# Edits to a minibinder against a YhcH/YjgK/YiaL family protein

The target was a YhcH/YjgK/YiaL family protein from the Terrabacteria group.

Target sequence: MLVTTLDHAAGNDYLAARFQKAYAFLNRDDLGSLPLGRVDIDGDAVFANVQEYDTVPAEEKQLEAHRRYYDVQFVVSGEEVMQYAPLEGLAKVQPFDEDADFGLYCTPERPSSIVLRAGDVAVLAPEDAHKPGCALDAPCCVRKIVVKVLV

Starting binder sequence: GRYDREAEDAFVAELEGLVDLVEQAKSQDEIRKYARELVQYIADYAAENPYAVPQLTLPAAEIYFKLKPAIKGDPELVKEVVDAFSVFHS

In silico complex, binder last:
Amino acid sequence: MLVTTLDHAAGNDYLAARFQKAYAFLNRDDLGSLPLGRVDIDGDAVFANVQEYDTVPAEEKQLEAHRRYYDVQFVVSGEEVMQYAPLEGLAKVQPFDEDADFGLYCTPERPSSIVLRAGDVAVLAPEDAHKPGCALDAPCCVRKIVVKVLV
Amino acid sequence: GRYDREAEDAFVAELEGLVDLVEQAKSQDEIRKYARELVQYIADYAAENPYAVPQLTLPAAEIYFKLKPAIKGDPELVKEVVDAFSVFHS
Repeated sequence: MLVTTLDHAAGNDYLAARFQKAYAFLNRDDLGSLPLGRVDIDGDAVFANVQEYDTVPAEEKQLEAHRRYYDVQFVVSGEEVMQYAPLEGLAKVQPFDEDADFGLYCTPERPSSIVLRAGDVAVLAPEDAHKPGCALDAPCCVRKIVVKVLV
Repeated sequence: GRYDREAEDAFVAELEGLVDLVEQAKSQDEIRKYARELVQYIADYAAENPYAVPQLTLPAAEIYFKLKPAIKGDPELVKEVVDAFSVFHS
């Protein structure tokens, strides 16, 4: 599946070498037992963040986006809804911060939504505003790995 | 779902208190001291309460932007603070 805008449809190569490093890392047998926090894969060019959290109602969260990194988001256990919208034209909740590579944006009235379950992967470009960690029905414990891939 | 709203409110109040100390600091050594106390407090909280962290993204971002003017002249400290606050990103 590829969900984007037409002006970005040909702009990203999700099979490039840095993405192949991300996918190879995600094929490890020990993802369920990795310590929380950062794991280096190829220095600052490719690294993983291992996370655990409970999902929350979508209205309690904001869309976020990054400029210097793609996200490769992989659900190890549990399930969550990820909301998505194109970044262009979204109202800002906070200014974008270059040091943190992070911005927060208002959710539009009708965002796209996808359920991600254990084994599912979503790849997000800088133009993809995203809100993972949303509850499907009730709060669910999720173990997730976010691989950051340098643009 | 939050597990303990009073504990989370106390966490946010503690961070705001440390930001106030950084803003009132009279030397670069004091700025570094209080900013590093804030970094350690975030790390300790996240280690003890990983399930509560996702609901703190917005209040953490507000605290981060309040803190940043006081530390912007020290790139090493900015990196330490950015790394600490990244626990609130998804």

All structures, and all gains, losses and unchanged affinities described here, were computed rather than measured.

1. K68Y replaced a lysine in binder helix 3 that formed salt bridges with target Asp97 and Asp99. The variant's predicted affinity for the target decreased sharply, and the starting design remained the template. Tyr68 hydrogen-bonded to Asp99, but a neutral side chain probably could not replace a positive charge between two carboxylates.

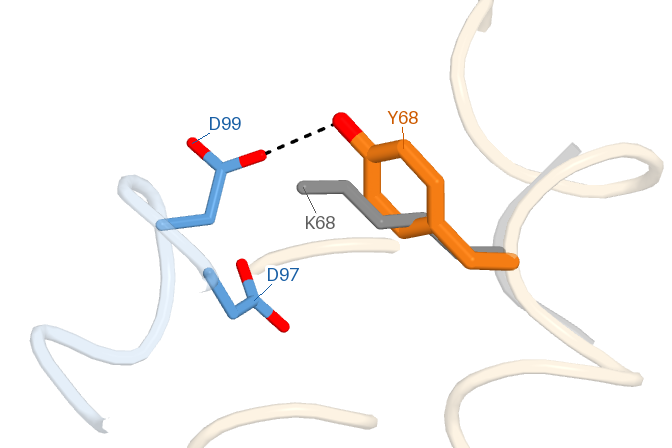
K68Y beside target Asp97 and Asp99, with the old side chain gray, the new one orange and target residues blue. These views use one predicted model apiece and draw its polar contacts as dashes; the text counts only contacts that most of the models share.

2. P50S+A52L+P54Q altered helix 3, where Pro50 lay against target Leu36, Ala52 had no stable contact and Pro54 met target Tyr53. In the model, the edits rendered the binder more potent at binding the target, and this variant became the template. Ser50 only grazed the target and Leu52 made no stable contact, whereas Gln54 touched target Tyr53 and Val56 and hydrogen-bonded to Lys61. Binder Tyr51 lost its hydrogen bond to target Glu52. The new bond or the removal of two helical prolines may have helped, but no edit was tested alone.

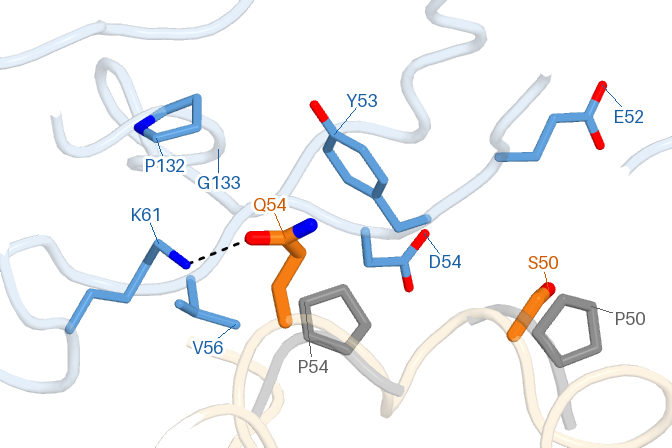
P50S+P54Q with target Glu52, Tyr53, Asp54, Val56 and Lys61.

3. In L58R+E62D+S90R, the original Leu58 contacted target Gln62, Val93 and Leu104, Glu62 brushed target Gln94, and the backbone of the C-terminal Ser90 hydrogen-bonded to target Glu64, His66 and Lys148. With these edits, affinity was expected to decrease, so the template was kept. Arg58 lost the Leu104 contact and Asp62 stayed peripheral, while Arg90 reached target Gln51, Tyr53 and Pro132. Placing a charge on a partly hydrophobic patch may have outweighed the added contacts.

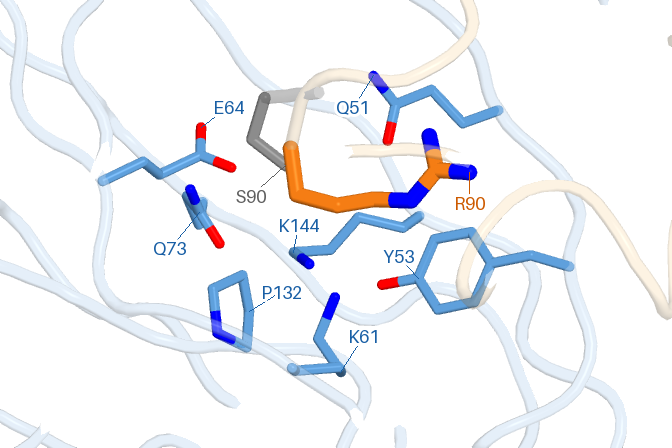
S90R among target Gln51, Tyr53, Glu64, Gln73 and Pro132.

4. Y45F removed the hydroxyl from a helix 2 tyrosine with no stable target contact. The model estimated that the edit boosted binding, and it was added to the template. Phe45 also stayed out of the interface. Elsewhere, binder Ser50 gained a hydrogen bond to the backbone of target Glu52, and binder Ser90 gained one to target Gln51 while losing those to His66 and Lys148. The benefit was presumably indirect, perhaps through altered packing within the binder.

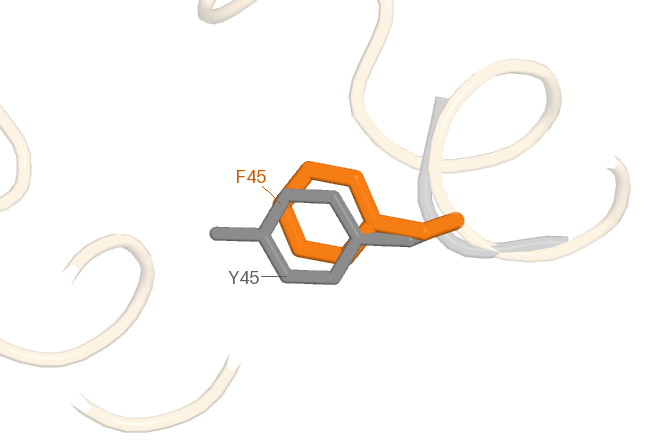
Y45F, with no target residue near enough to be drawn.

5. E62R reversed the charge of a helix 3 residue that only skimmed target Gln94. The variant's computed affinity was maintained, and the template was unchanged. Arg62 was equally marginal, suggesting that charge mattered little here.

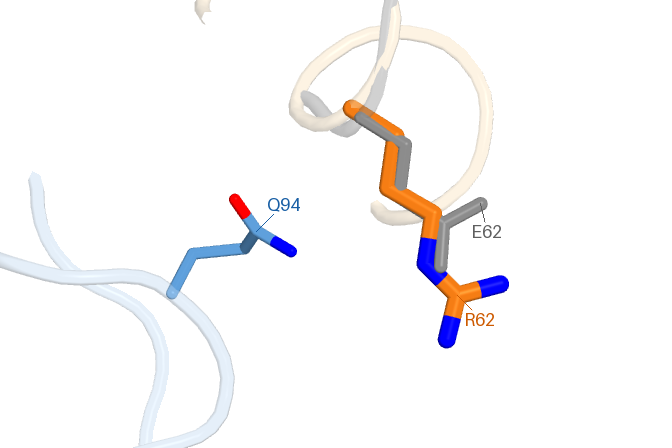
E62R near target Gln94.

6. Q55R replaced a helix 3 glutamine in faint contact with target Val56. The edit left the binder neither more nor less potent in predicted binding and was not retained. Arg55 rested against Val56 and formed a salt bridge with target Glu60, while binder Ser90 exchanged backbone hydrogen-bond partners. The new ion pair may have merely repaid the cost of displacing water.

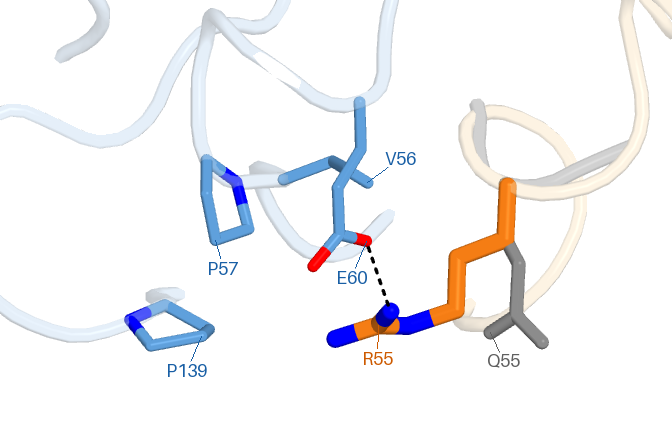
Q55R with target Val56, Pro57, Glu60 and Pro139.

7. Y51R+Q54I+E62Y changed three helix 3 residues. Tyr51 lay against target Asp54, their backbones hydrogen-bonded; Gln54 bonded to target Lys61 through both side chain and backbone; and Glu62 grazed target Gln94. With this combination, affinity was projected to fall, and the template stood. Arg51 added a salt bridge to target Asp54, but Ile54 could not supply the side-chain hydrogen bond to Lys61, and binder Ser50 and Ser90 lost their bonds to target Glu52 and Gln51, respectively. These polar losses possibly outweighed the gains.

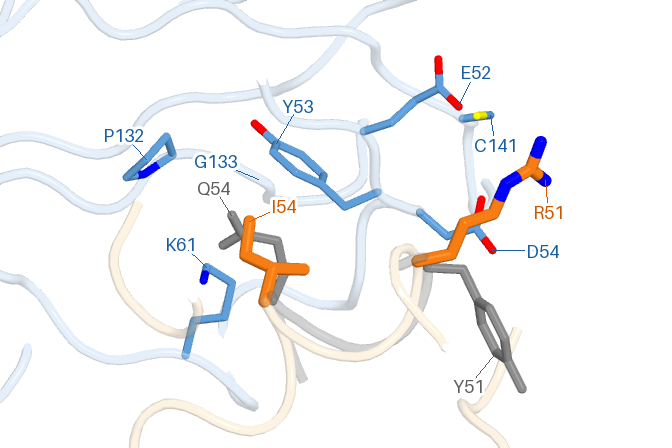
Y51R+Q54I with target Tyr53, Asp54, Lys61, Gly133 and Cys141.

8. F65I+V78I+H89L affected Phe65 in helix 3, which covered target Gln94, Pro95 and Asp97; Val78 in helix 4, which touched target Asp99; and His89 in the tail, which met target Gln51 and Phe102. The model estimated that the edits diminished binding, and they were dropped. Ile78 and Leu89 preserved their predecessors' contacts, but Ile65 scarcely reached the target. Loss of the broad aromatic surface at position 65 was a plausible cause, though not an isolated one.

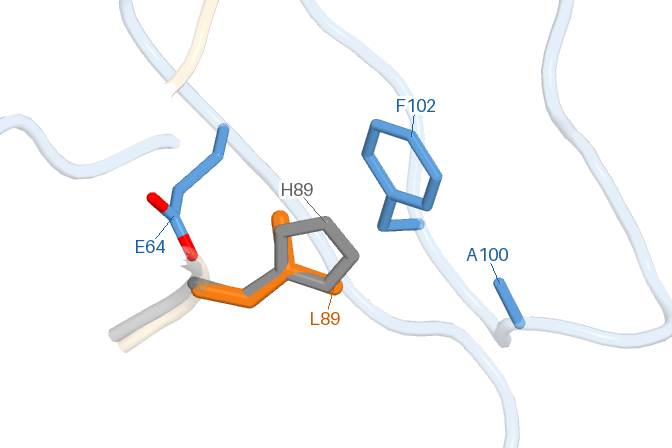
H89L beside target Glu64, Ala100 and Phe102.

9. A13S changed a helix 1 alanine that made no lasting target contact. The variant's modelled affinity was maintained, and the template kept Ala13. Ser13 likewise had no target partner, which probably explained why the small change was tolerated.

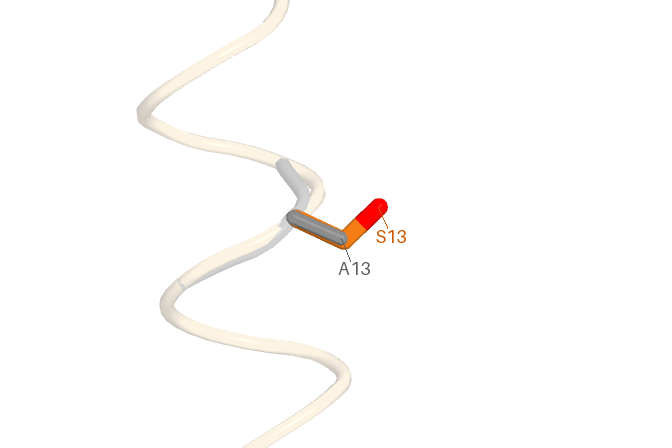
A13S, with no target residue within drawing distance.

10. Y3H replaced a tyrosine in the N-terminal loop that leaned on target Glu60. The edit made the binder neither stronger nor weaker in computed binding and was not carried forward. His3 had no stable contact, and binder Phe65 lost contact with target Gln94 and Asp97. The contacts did not explain why these losses carried no evident cost.

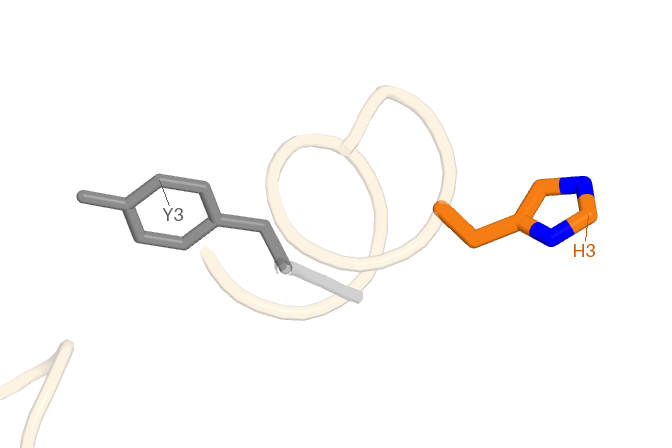
Y3H, with the old binder laid onto the new pose and no target residue close enough to show.

11. K68F exchanged the lysine bridging target Asp97 and Asp99 for a nonpolar ring. With this edit, affinity was expected to drop steeply, and the template was retained. Phe68 only brushed Asp99, and binder Ser50 and Gln54 each lost a hydrogen bond. Together with round 1, this suggested that the acidic pair needed a positive partner, although poor accommodation of an aromatic ring could also have contributed.

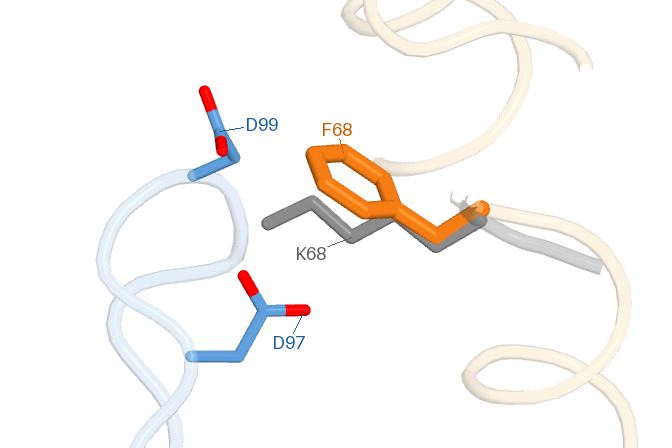
K68F beside target Asp97 and Asp99.

12. Q54D replaced the glutamine that touched target Tyr53, Val56 and Gly133 and hydrogen-bonded to Lys61. The model estimated that the edit did not appreciably change binding, so the template kept Gln54. The new aspartate lost the Val56 contact but formed a salt bridge with Lys61. Either an amide or a carboxylate apparently suited this lysine.

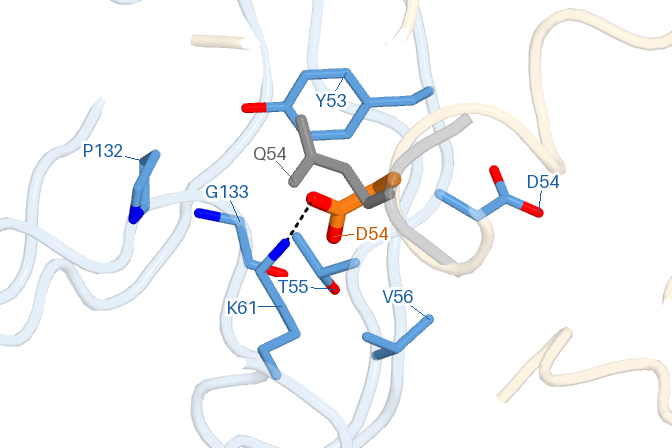
Q54D with target Tyr53, Val56, Lys61 and Gly133.

13. F65A+K68D+H89E replaced the ring lying over target Gln94, Pro95 and Asp97, the lysine paired with target Asp97 and Asp99, and the histidine against target Phe102. The variant's predicted affinity decreased greatly, and the template was unchanged. Ala65 made no stable contact, and Asp68 placed a negative charge beside both target aspartates, while Glu89 kept the histidine's contacts. Repulsion and lost packing probably compounded each other.

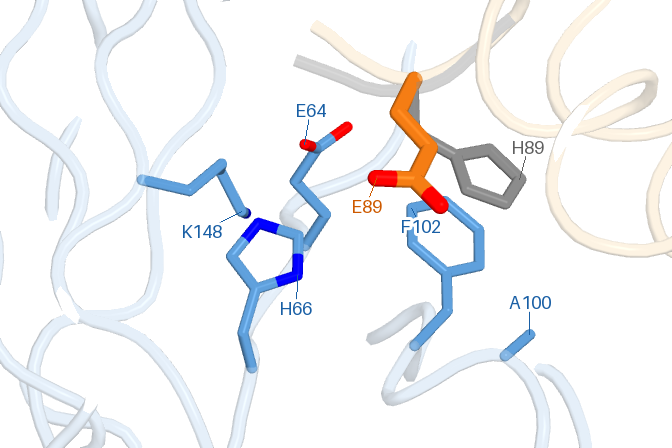
H89E among target Glu64, His66, Ala100, Phe102 and Lys148.

14. G1D+F65E+S90N involved Gly1, which grazed target Pro139; Phe65, which covered target Gln94, Pro95 and Asp97; and Ser90, which hydrogen-bonded to target Gln51, Glu64, Gln73 and His130. The edits rendered the binder less potent in modelled binding and were discarded. Asp1 had no stable partner, and Asn90 preserved most of the serine's contacts. Glu65 lost the ring's packing and sat near the like-charged Asp97, and binder Lys68 lost its salt bridge to target Asp99. An added acid beside this acidic loop seemed the likeliest cause, though it was not tested separately.

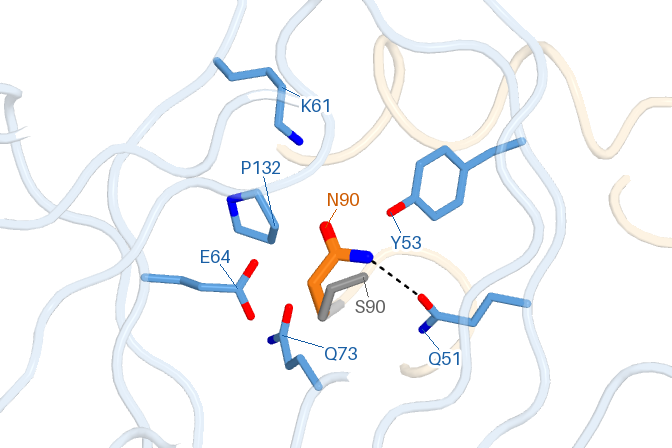
S90N with target Gln51, Glu64, Gln73 and Pro132.

15. Y51P+H89R+S90R replaced the tyrosine whose backbone bonded to target Asp54, the histidine against target Phe102, and the serine held by target Gln51, Glu64, Gln73 and His130. With these edits, affinity was predicted to fall substantially, and they were not adopted. Pro51 still touched target Asp54 but lost the backbone bond, consistent with proline's lack of an amide hydrogen. Arg89 kept the histidine's contacts, and Arg90 reached target Tyr53 but lost the His130 bond. The proline may have been responsible, as may the bulky Arg90, which was also present in round 3.

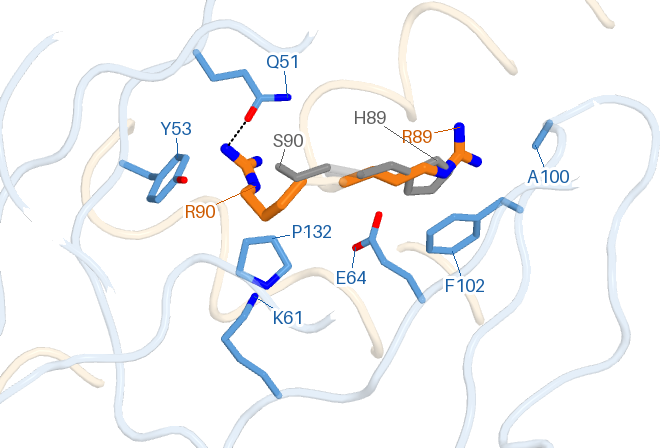
H89R+S90R with target Gln51, Tyr53, Glu64, Phe102 and Pro132.

The best design was the template from round 4, carrying Y45F+P50S+A52L+P54Q. It was predicted to bind better than the starting design, and its interface was modelled with confidence.

Final binder sequence: GRYDREAEDAFVAELEGLVDLVEQAKSQDEIRKYARELVQYIADFAAENSYLVQQLTLPAAEIYFKLKPAIKGDPELVKEVVDAFSVFHS

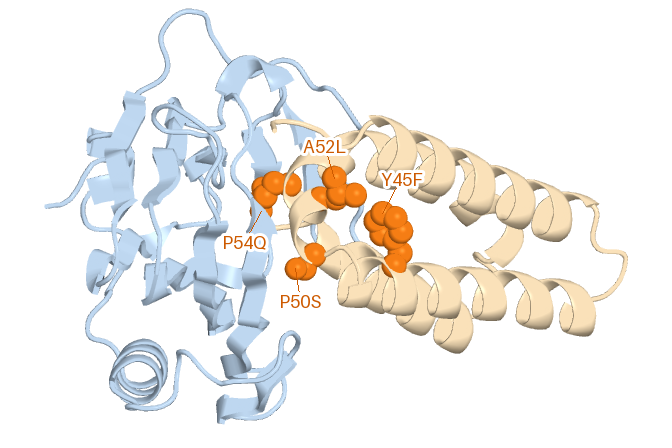
The final complex, with the target pale blue, the binder pale orange and side chains that differ from the start as orange spheres.

Overall, the predictions favored an interface carried by binder helix 3, supported by helix 4 and the C-terminal tail. The clearest preference was for the positively charged Lys68 facing target Asp97 and Asp99. Binder Tyr64, Val78 and Val82 met the same acidic loop, as did Phe65, where combined edits pointed to a preference for an aromatic ring. Binder position 54 suited a polar partner for target Lys61, either glutamine or aspartate. Ser50 and Leu52 were favored as a set with Gln54, and Phe45 was favored on its own despite lying outside the interface. Binder positions 3, 13, 55 and 62 tolerated the single edits tried. The predictions argued against aromatic residues at position 68 and, less certainly because the edits came in groups, against acids at 65 or 68, smaller side chains at 65, proline at 51 and arginine in place of the compact Ser90.